# Designing a minibinder for a bacterial carrier domain-containing protein

The target is a carrier domain-containing protein from bacteria: MTRDQVIERLTDVLIDTFDDDDLVYRDDLTARDVAGWDSLSNIRFMVAVEQAFGTRLTIAQWQSMARVGDLVDLLTPAA

The starting minibinder is: SSLSVSEYLAGLSPEERRERIRAFAALFPSFMIEKLDERAVEEFRRNLERLFGERYRDVIDEVIERLRRALAARRQ

The two are predicted to dock like this:
Amino acid sequence: MTRDQVIERLTDVLIDTFDDDDLVYRDDLTARDVAGWDSLSNIRFMVAVEQAFGTRLTIAQWQSMARVGDLVDLLTPAA
Amino acid sequence: SSLSVSEYLAGLSPEERRERIRAFAALFPSFMIEKLDERAVEEFRRNLERLFGERYRDVIDEVIERLRRALAARRQ
Repeated sequence: MTRDQVIERLTDVLIDTFDDDDLVYRDDLTARDVAGWDSLSNIRFMVAVEQAFGTRLTIAQWQSMARVGDLVDLLTPAA
Repeated sequence: SSLSVSEYLAGLSPEERRERIRAFAALFPSFMIEKLDERAVEEFRRNLERLFGERYRDVIDEVIERLRRALAARRQ
């Protein structure tokens, strides 16, 4: 998958999880930019991401992200 | 639509379920940790109880204790 393909799929997960049809992807997107992103929905988001990409991220990987663009980088295969 | 947390866990072994609960519940993305306070910890505990139920109370207690220690460390 290319980075743009990852962004497209991840944006769908974000919209679906947080019920935010107006969401526009930005690399610097954080939880404070997304209505409804709380502790409960964050767990649902993490499960949805791992299911959508068929992968498991480690605790260290989840903890390392400061913004959604970091998650995109983790999900993008090396070229 | 997203796969429910319950459906996700049902596909795992008993040992894997607890490990994944720890992974998802113990850590927030770093942008959420900045807002950690006692109210947020209590709300998170209630959310974990709602999501996982009484069966995983021991794991929930472990995660909450970890968060309370992190909160105490920030007050130094």

Every structure here is a computed model, and every outcome is a prediction drawn from those models rather than a measurement.

## Round 1: Phe for Tyr8, Gln for Asn47

If we built the binder with phenylalanine in place of Tyr8 and glutamine in place of Asn47, would it beat the starting design? Probably not; it is predicted to fall short.

Tyr8 hydrogen-bonds to the target's Glu50, and Asn47 to the target's Ser39. Phenylalanine lacks the hydroxyl and glutamine moves the amide outward, so either bond might suffer, but the variant cannot be placed reliably enough to tell.

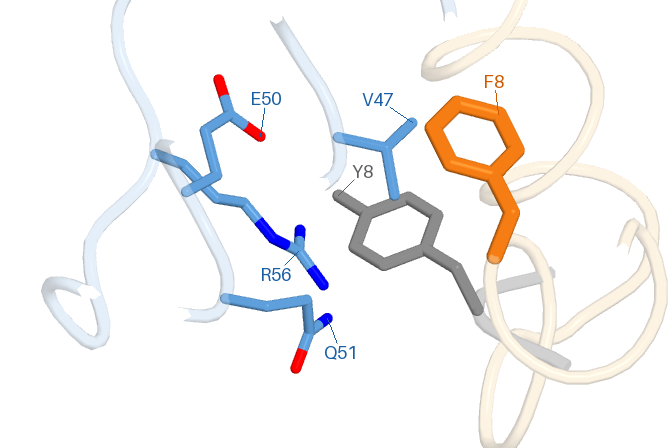
Phenylalanine (orange) in place of Tyr8 (gray), overlaid on the earlier pose, with target residues Val47, Glu50 and Gln51 (blue). These views use one predicted model apiece and draw its polar contacts as dashes; some don't hold up in repeat predictions, and the text doesn't count them.

## Round 2: Tyr for Val5, Val for Phe24

What verdict would you give tyrosine in place of Val5 with valine in place of Phe24? Unfavourable; predicted binding goes down.

Val5 rests against the target's Arg44, while Phe24, on the binder's second helix, covers the target's Met46, Val47 and Glu50. No dependable pose emerges. Crowding at the first site and lost reach at the second are both plausible.

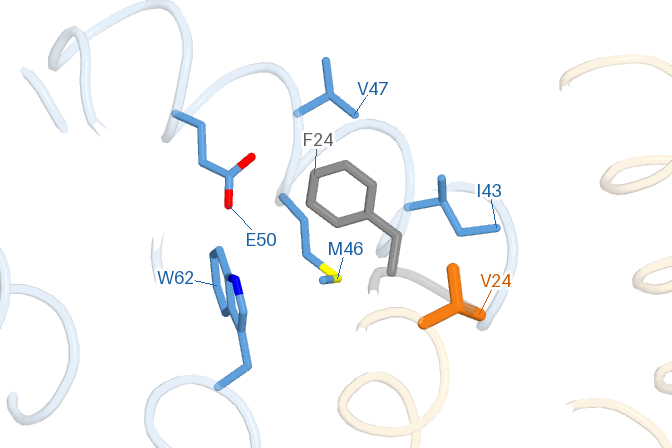
Valine in place of Phe24, with target residues Met46, Val47 and Glu50.

## Round 3: Met for Val5, Pro for Arg20

With methionine in place of Val5 and proline in place of Arg20, is the binder a weaker or stronger partner? Weaker, the prediction suggests.

Arg20 forms a salt bridge with the target's Glu50 and a hydrogen bond to its Leu57 backbone. Proline can supply neither and tends to disrupt helices. Still, the new pose is uncertain, and methionine may share the blame.

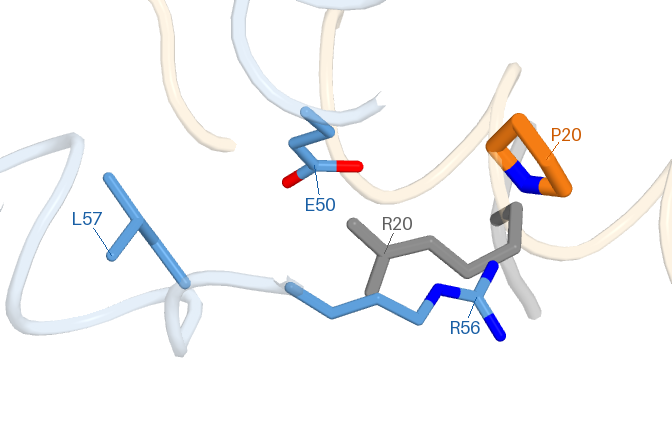
Proline in place of Arg20, with target residues Glu50, Arg56 and Leu57.

## Round 4: Phe for Leu48

Is binding impaired by phenylalanine in place of Leu48? Yes, as modelled, it is.

Leu48, on the binder's third helix, only grazes the target's Ile43. A bulky ring might disturb the binder's own packing, though without a trustworthy pose that remains a guess.

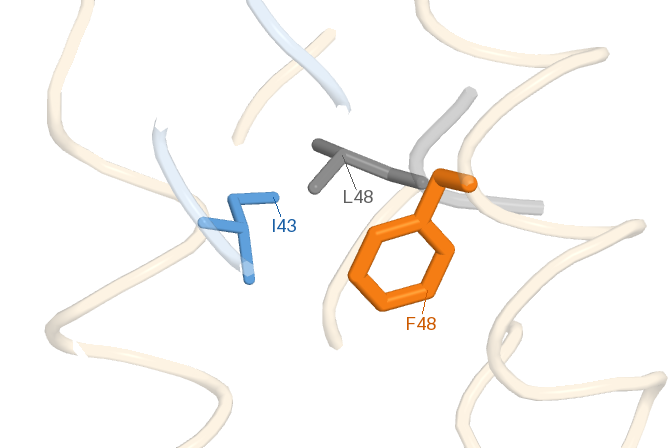
Phenylalanine in place of Leu48, with the target's Ile43.

## Round 5: Gln for Lys35

Any binding benefit from glutamine in place of Lys35? Yes, a predicted benefit.

Neither side chain at this loop position holds a lasting contact with the target, and the binder's Ala23 eases off the target's Ile59, so the contacts do not explain the gain. Removing a positive charge near the target's Arg32 could help. Gln35 is carried into the running best.

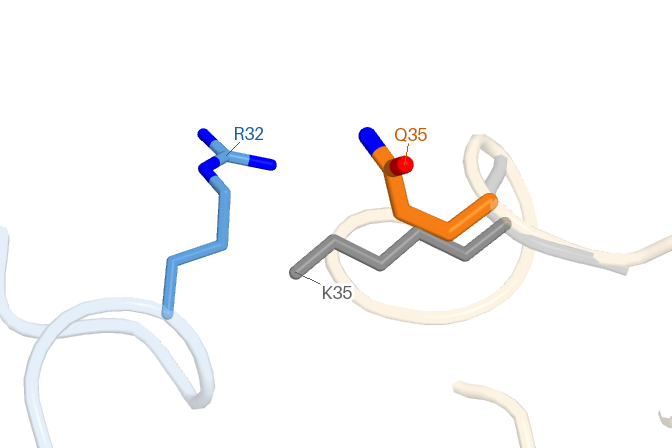
Glutamine in place of Lys35, with the target's Arg32.

## Round 6: Leu for Phe44

Should we consider leucine in place of Phe44 a downgrade from the running best? Yes, a predicted downgrade.

From the third helix, Phe44 presses against the target's Ser39 and Ile43. Leucine merely brushes them, which suggests that this spot needs size as well as hydrophobicity.

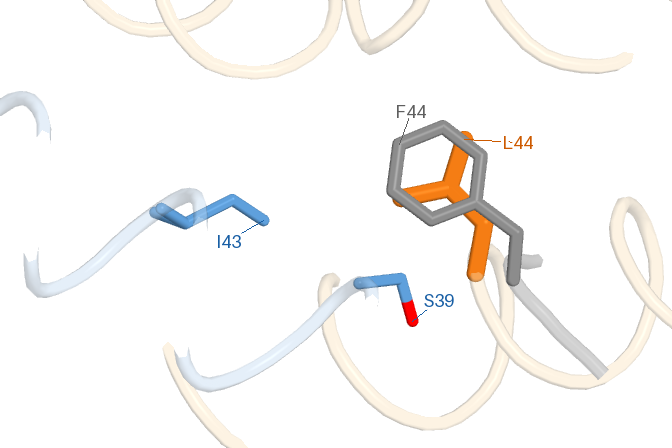
Leucine in place of Phe44, with target residues Ser39 and Ile43.

## Round 7: Ser for Ala23

Would a binder built with serine in place of Ala23 beat the running best? Probably not; it is expected to bind less well.

Ala23 skims the target's Met46, Leu57, Ile59 and Trp62, and serine settles against that Ile59. Contacts shift elsewhere too, with the binder's Tyr8 losing its hydrogen bond to the target's Glu50. The mix of gains and losses gives no clear cause.

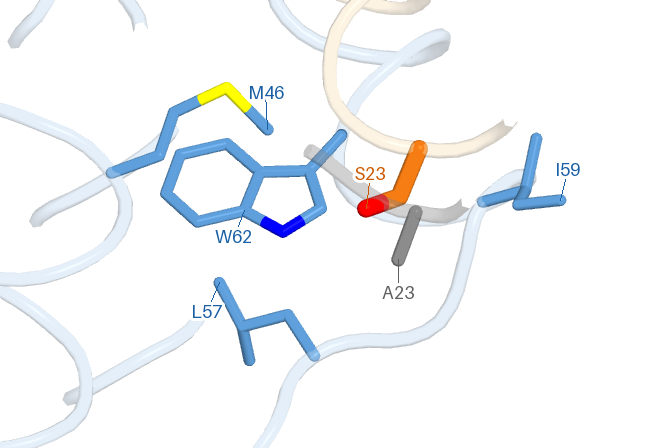
Serine in place of Ala23, with target residues Met46, Leu57, Ile59 and Trp62.

## Round 8: Phe for Leu27, Ala for Ile33

What is your verdict on phenylalanine in place of Leu27 with alanine in place of Ile33? Favourable; predicted binding goes up.

Leu27 has no stable contact in the running best, whereas Phe27 nestles among the target's Asn42, Phe45, Met46 and Trp62. The binder's Phe31 also gains a backbone hydrogen bond with the target's Ala31. The new ring plausibly fills a largely hydrophobic hollow. Loop position 33 holds no contact before or after, but could contribute indirectly. Both swaps are kept.

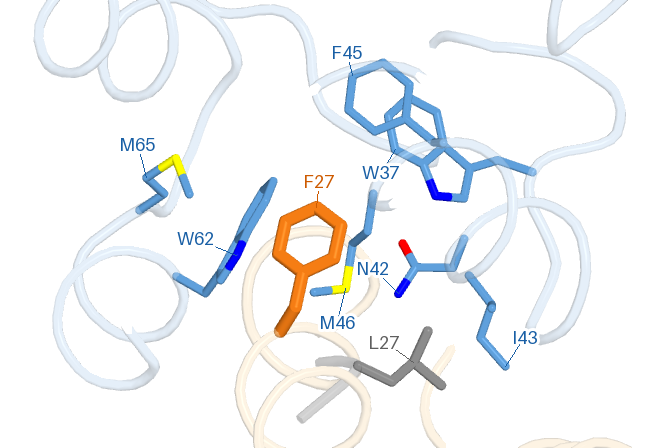
Phenylalanine in place of Leu27, with target residues Asn42, Phe45, Met46 and Trp62.

## Round 9: Trp for Phe31, Arg for Gln35

Do tryptophan in place of Phe31 and arginine in place of Gln35 make a weaker or stronger partner? Far weaker, by prediction.

Phe31 fits against the target's Trp37 and its stretch from Met65 to Val68. Tryptophan touches the target's Ala31 and Trp37 but loses that stretch and the backbone hydrogen bond, so it may be too large. Arg35 also restores a positive charge beside the target's Arg32.

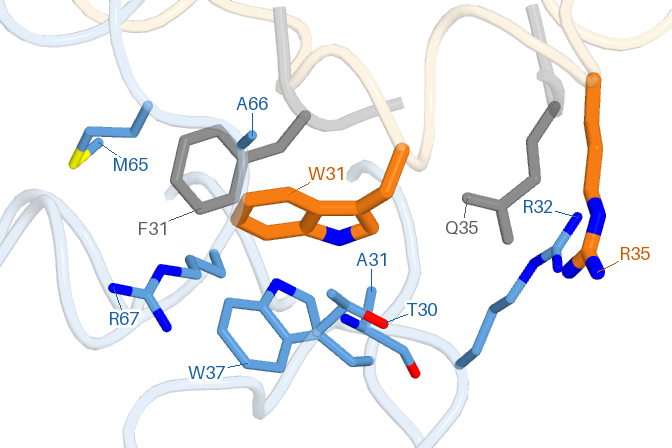
Tryptophan in place of Phe31 and arginine in place of Gln35, with the old binder overlaid on the new pose and target residues Ala31, Arg32 and Trp37.

## Round 10: His for Phe31, Ala for Leu48

Does binding suffer with histidine in place of Phe31 and alanine in place of Leu48? Yes, it is predicted to suffer badly.

Histidine gives up the phenylalanine's seat and lies against the target's Thr30, Ala31 and Arg32 instead. A smaller, polar ring probably suits that seat poorly. Alanine also loses Leu48's light touch on the target's Ile43, and the two effects cannot be separated.

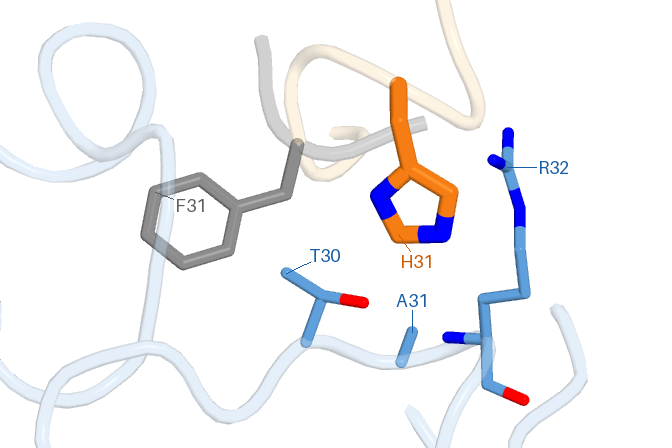
Histidine in place of Phe31, with the old binder overlaid on the new pose and target residues Thr30, Ala31 and Arg32.

## Round 11: Gln for Ala26

Is anything gained from glutamine in place of Ala26? Nothing. It is a large predicted liability.

Ala26 sits against the target's Gln63. Glutamine hydrogen-bonds to that residue through its backbone and reaches the target's Ile59. However, the binder's Phe27 loses the target's Phe45, and Phe31 loses its backbone bond. The longer side chain seems to unsettle both neighbouring rings.

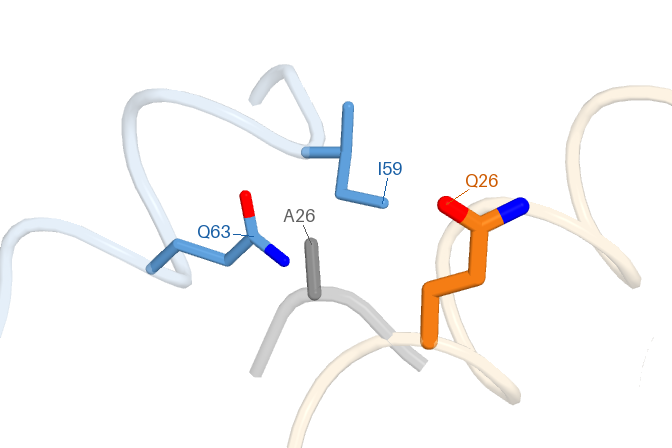
Glutamine in place of Ala26, with target residues Ile59 and Gln63.

## Round 12: Val for Ser2, Ile for Phe24

Would you call valine in place of Ser2 with isoleucine in place of Phe24 a downgrade? No, the prediction is essentially a lateral move.

Isoleucine keeps hold of the target's Ile43 and Met46 but lets go of its Val47. Where Ser2 only brushes the target's Gln51, valine leans on the target's Ala48. Gain and loss may cancel, and neither swap is kept.

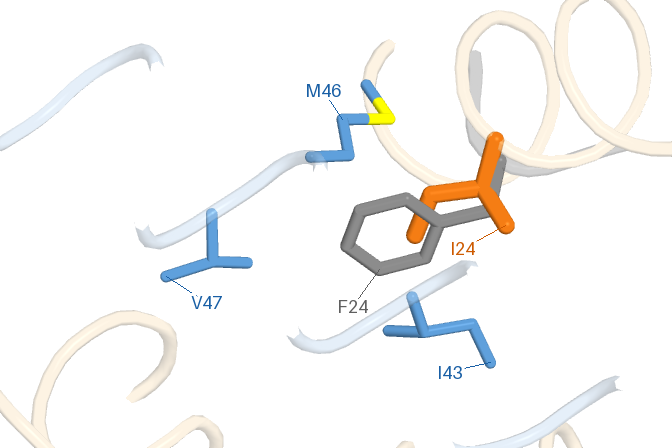
Isoleucine in place of Phe24, with target residues Ile43, Met46 and Val47.

## Round 13: Asp for Phe24, Tyr for Arg50

Suppose we put aspartate in place of Phe24 and tyrosine in place of Arg50: would that beat the running best? Probably not; it is predicted to fall far short.

Aspartate loses the target's Val47 and sets a negative charge against its hydrophobic Ile43 and Met46. Stripping water from that charge is probably costly. Binder position 50 stays essentially clear of the target, though its swap could still matter.

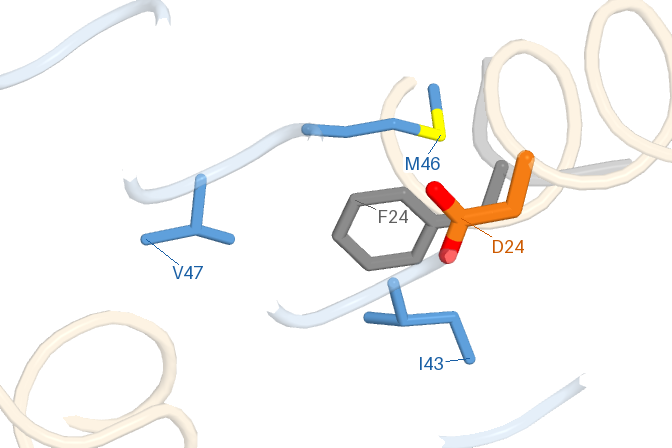
Aspartate in place of Phe24, with target residues Ile43, Met46 and Val47.

## Round 14: Glu for Ser4, Ser for Ala23

How would you judge glutamate in place of Ser4 with serine in place of Ala23? Favourably; computed binding goes up.

Position 4, on the binder's first helix, has no lasting target contact either way, and Ser23, like alanine, only skims the target's Met46 and Ile59. The binder's Ser30 gains packing against the target's Met65, but other contacts lapse, leaving the gain unexplained. Serine alone loses in round 7, so glutamate or the swaps kept since may make the difference. Both swaps go forward.

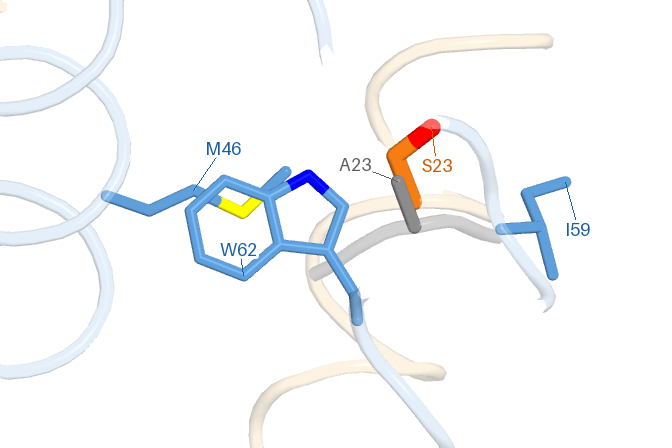
Serine in place of Ala23, with target residues Met46, Ile59 and Trp62.

## Round 15: Leu for Phe44

In this running best, does leucine in place of Phe44 give a weaker or stronger partner? Much weaker, the model suggests.

Leucine keeps the target's Ser39 but no longer packs against its Ile43, and the binder's Ser30 loses its new packing. As in round 6, the smaller side chain appears unable to cover both target residues.

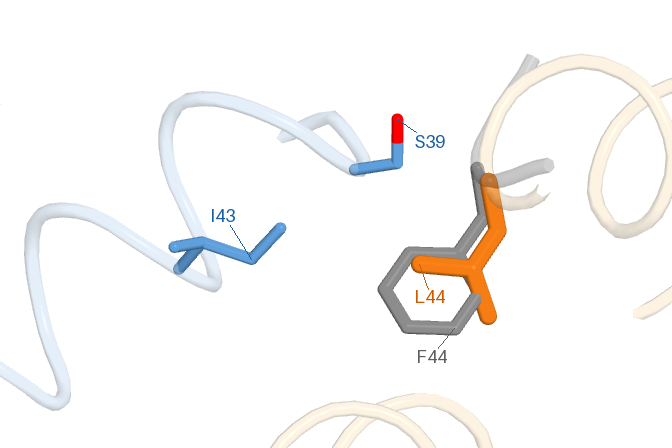
Leucine in place of Phe44, with target residues Ser39 and Ile43.

## Round 16: Ala for Ser2

Does alanine in place of Ser2 impair binding? Yes, predicted binding is impaired.

Ser2, near the binder's amino terminus, now rests on the target's Leu40, and alanine does not sustain that contact. The hydroxyl may help position this end of the chain.

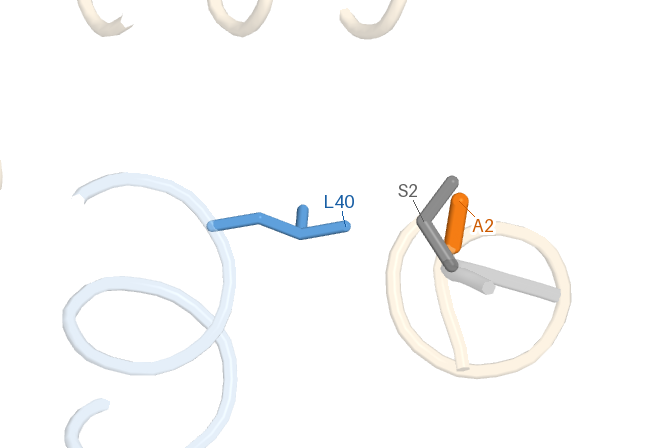
Alanine in place of Ser2, with the target's Leu40.

## Round 17: Met for Leu12

Any benefit from methionine in place of Leu12? None. It is a predicted liability.

Leu12, in a binder loop, has no regular contact with the target, and methionine just grazes the target's Arg56. New contacts appear, including a salt bridge from the binder's Glu4 to the target's Arg44, so the interface does not explain the decline. Leucine may support the binder's fold better.

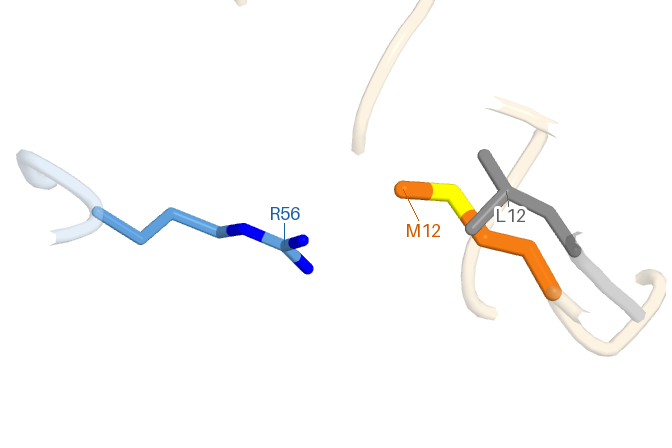
Methionine in place of Leu12, with the target's Arg56.

## Round 18: Ile for Phe24, Leu for Phe44

Should isoleucine in place of Phe24 with leucine in place of Phe44 count as a downgrade? Yes, a computed downgrade.

Ile24 loses the target's Val47, and Leu44 loses the target's Ile43, probably thinning the cover over that target helix. The drop is milder than with Leu44 alone in round 15, for no reason evident in the contacts.

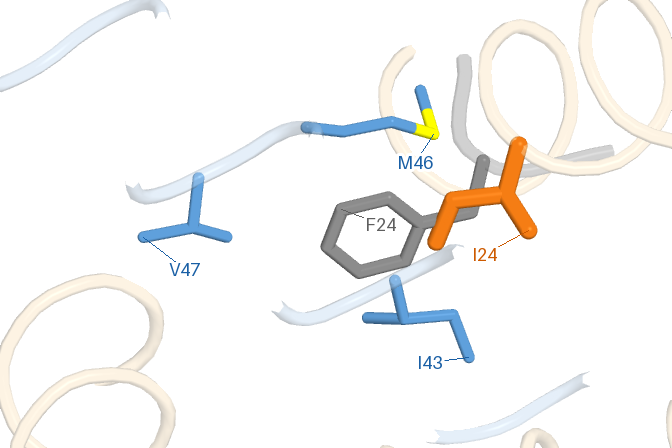
Isoleucine in place of Phe24, with target residues Ile43, Met46 and Val47.

## Round 19: Arg for Glu43

If built, would a binder with arginine in place of Glu43 beat the running best? Probably not; it is predicted to trail by a wide margin.

Both side chains make only glancing contact with the target's Ser39, which says little about so large a loss. The charge reversal might upset the binder's third helix, where Arg46 and Arg50 follow on successive turns.

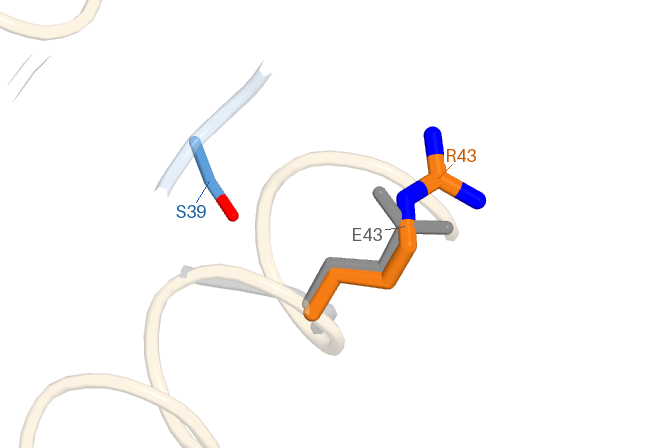
Arginine in place of Glu43, with the target's Ser39.

## What does this target want from a binder?

The best design overall comes from round 14: SSLEVSEYLAGLSPEERRERIRSFAAFFPSFMAEQLDERAVEEFRRNLERLFGERYRDVIDEVIERLRRALAARRQ

It carries Glu4, Ser23, Phe27, Ala33 and Gln35, has a confidently modelled interface, and is predicted to bind far better than the start.

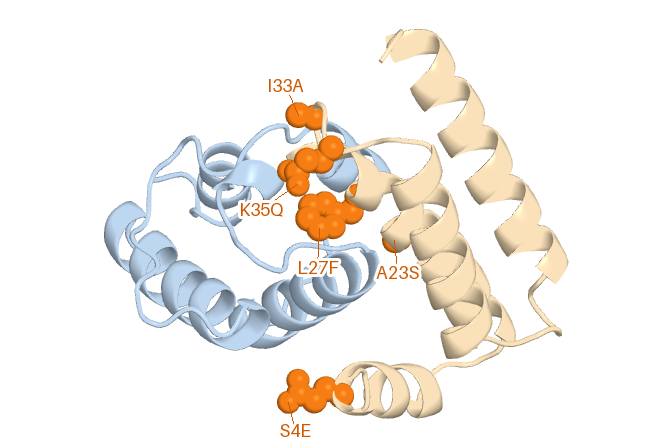
The final complex, with the target pale blue, the binder pale orange and the side chains that differ from the start as orange spheres.

The predictions favor a hydrophobic face built around phenylalanines. Binder Phe27 sits among the target's Phe45, Met46 and Trp62; binder Phe31 meets the target's Trp37 and Met65 to Val68; and binder Phe44 spans the target's Ser39 and Ile43. Binder position 24 appears to need a sizeable hydrophobic side chain, with isoleucine tolerated in one pairing.

Around that face, the favored binder keeps a small alanine at 26, serine at 2, leucine at 12 and 48, glutamate at 43 and neutral glutamine at 35. It also retains the salt bridge from Arg20 to the target's Glu50 and the hydrogen bond from Asn47 to the target's Ser39.

The predictions argue against shrinking the binder's Phe44, lengthening Ala26 or reversing the charge of Glu43. Less certainly, because these swaps come in pairs, they also discourage proline at 20, valine or aspartate at 24, and tryptophan or histidine at 31.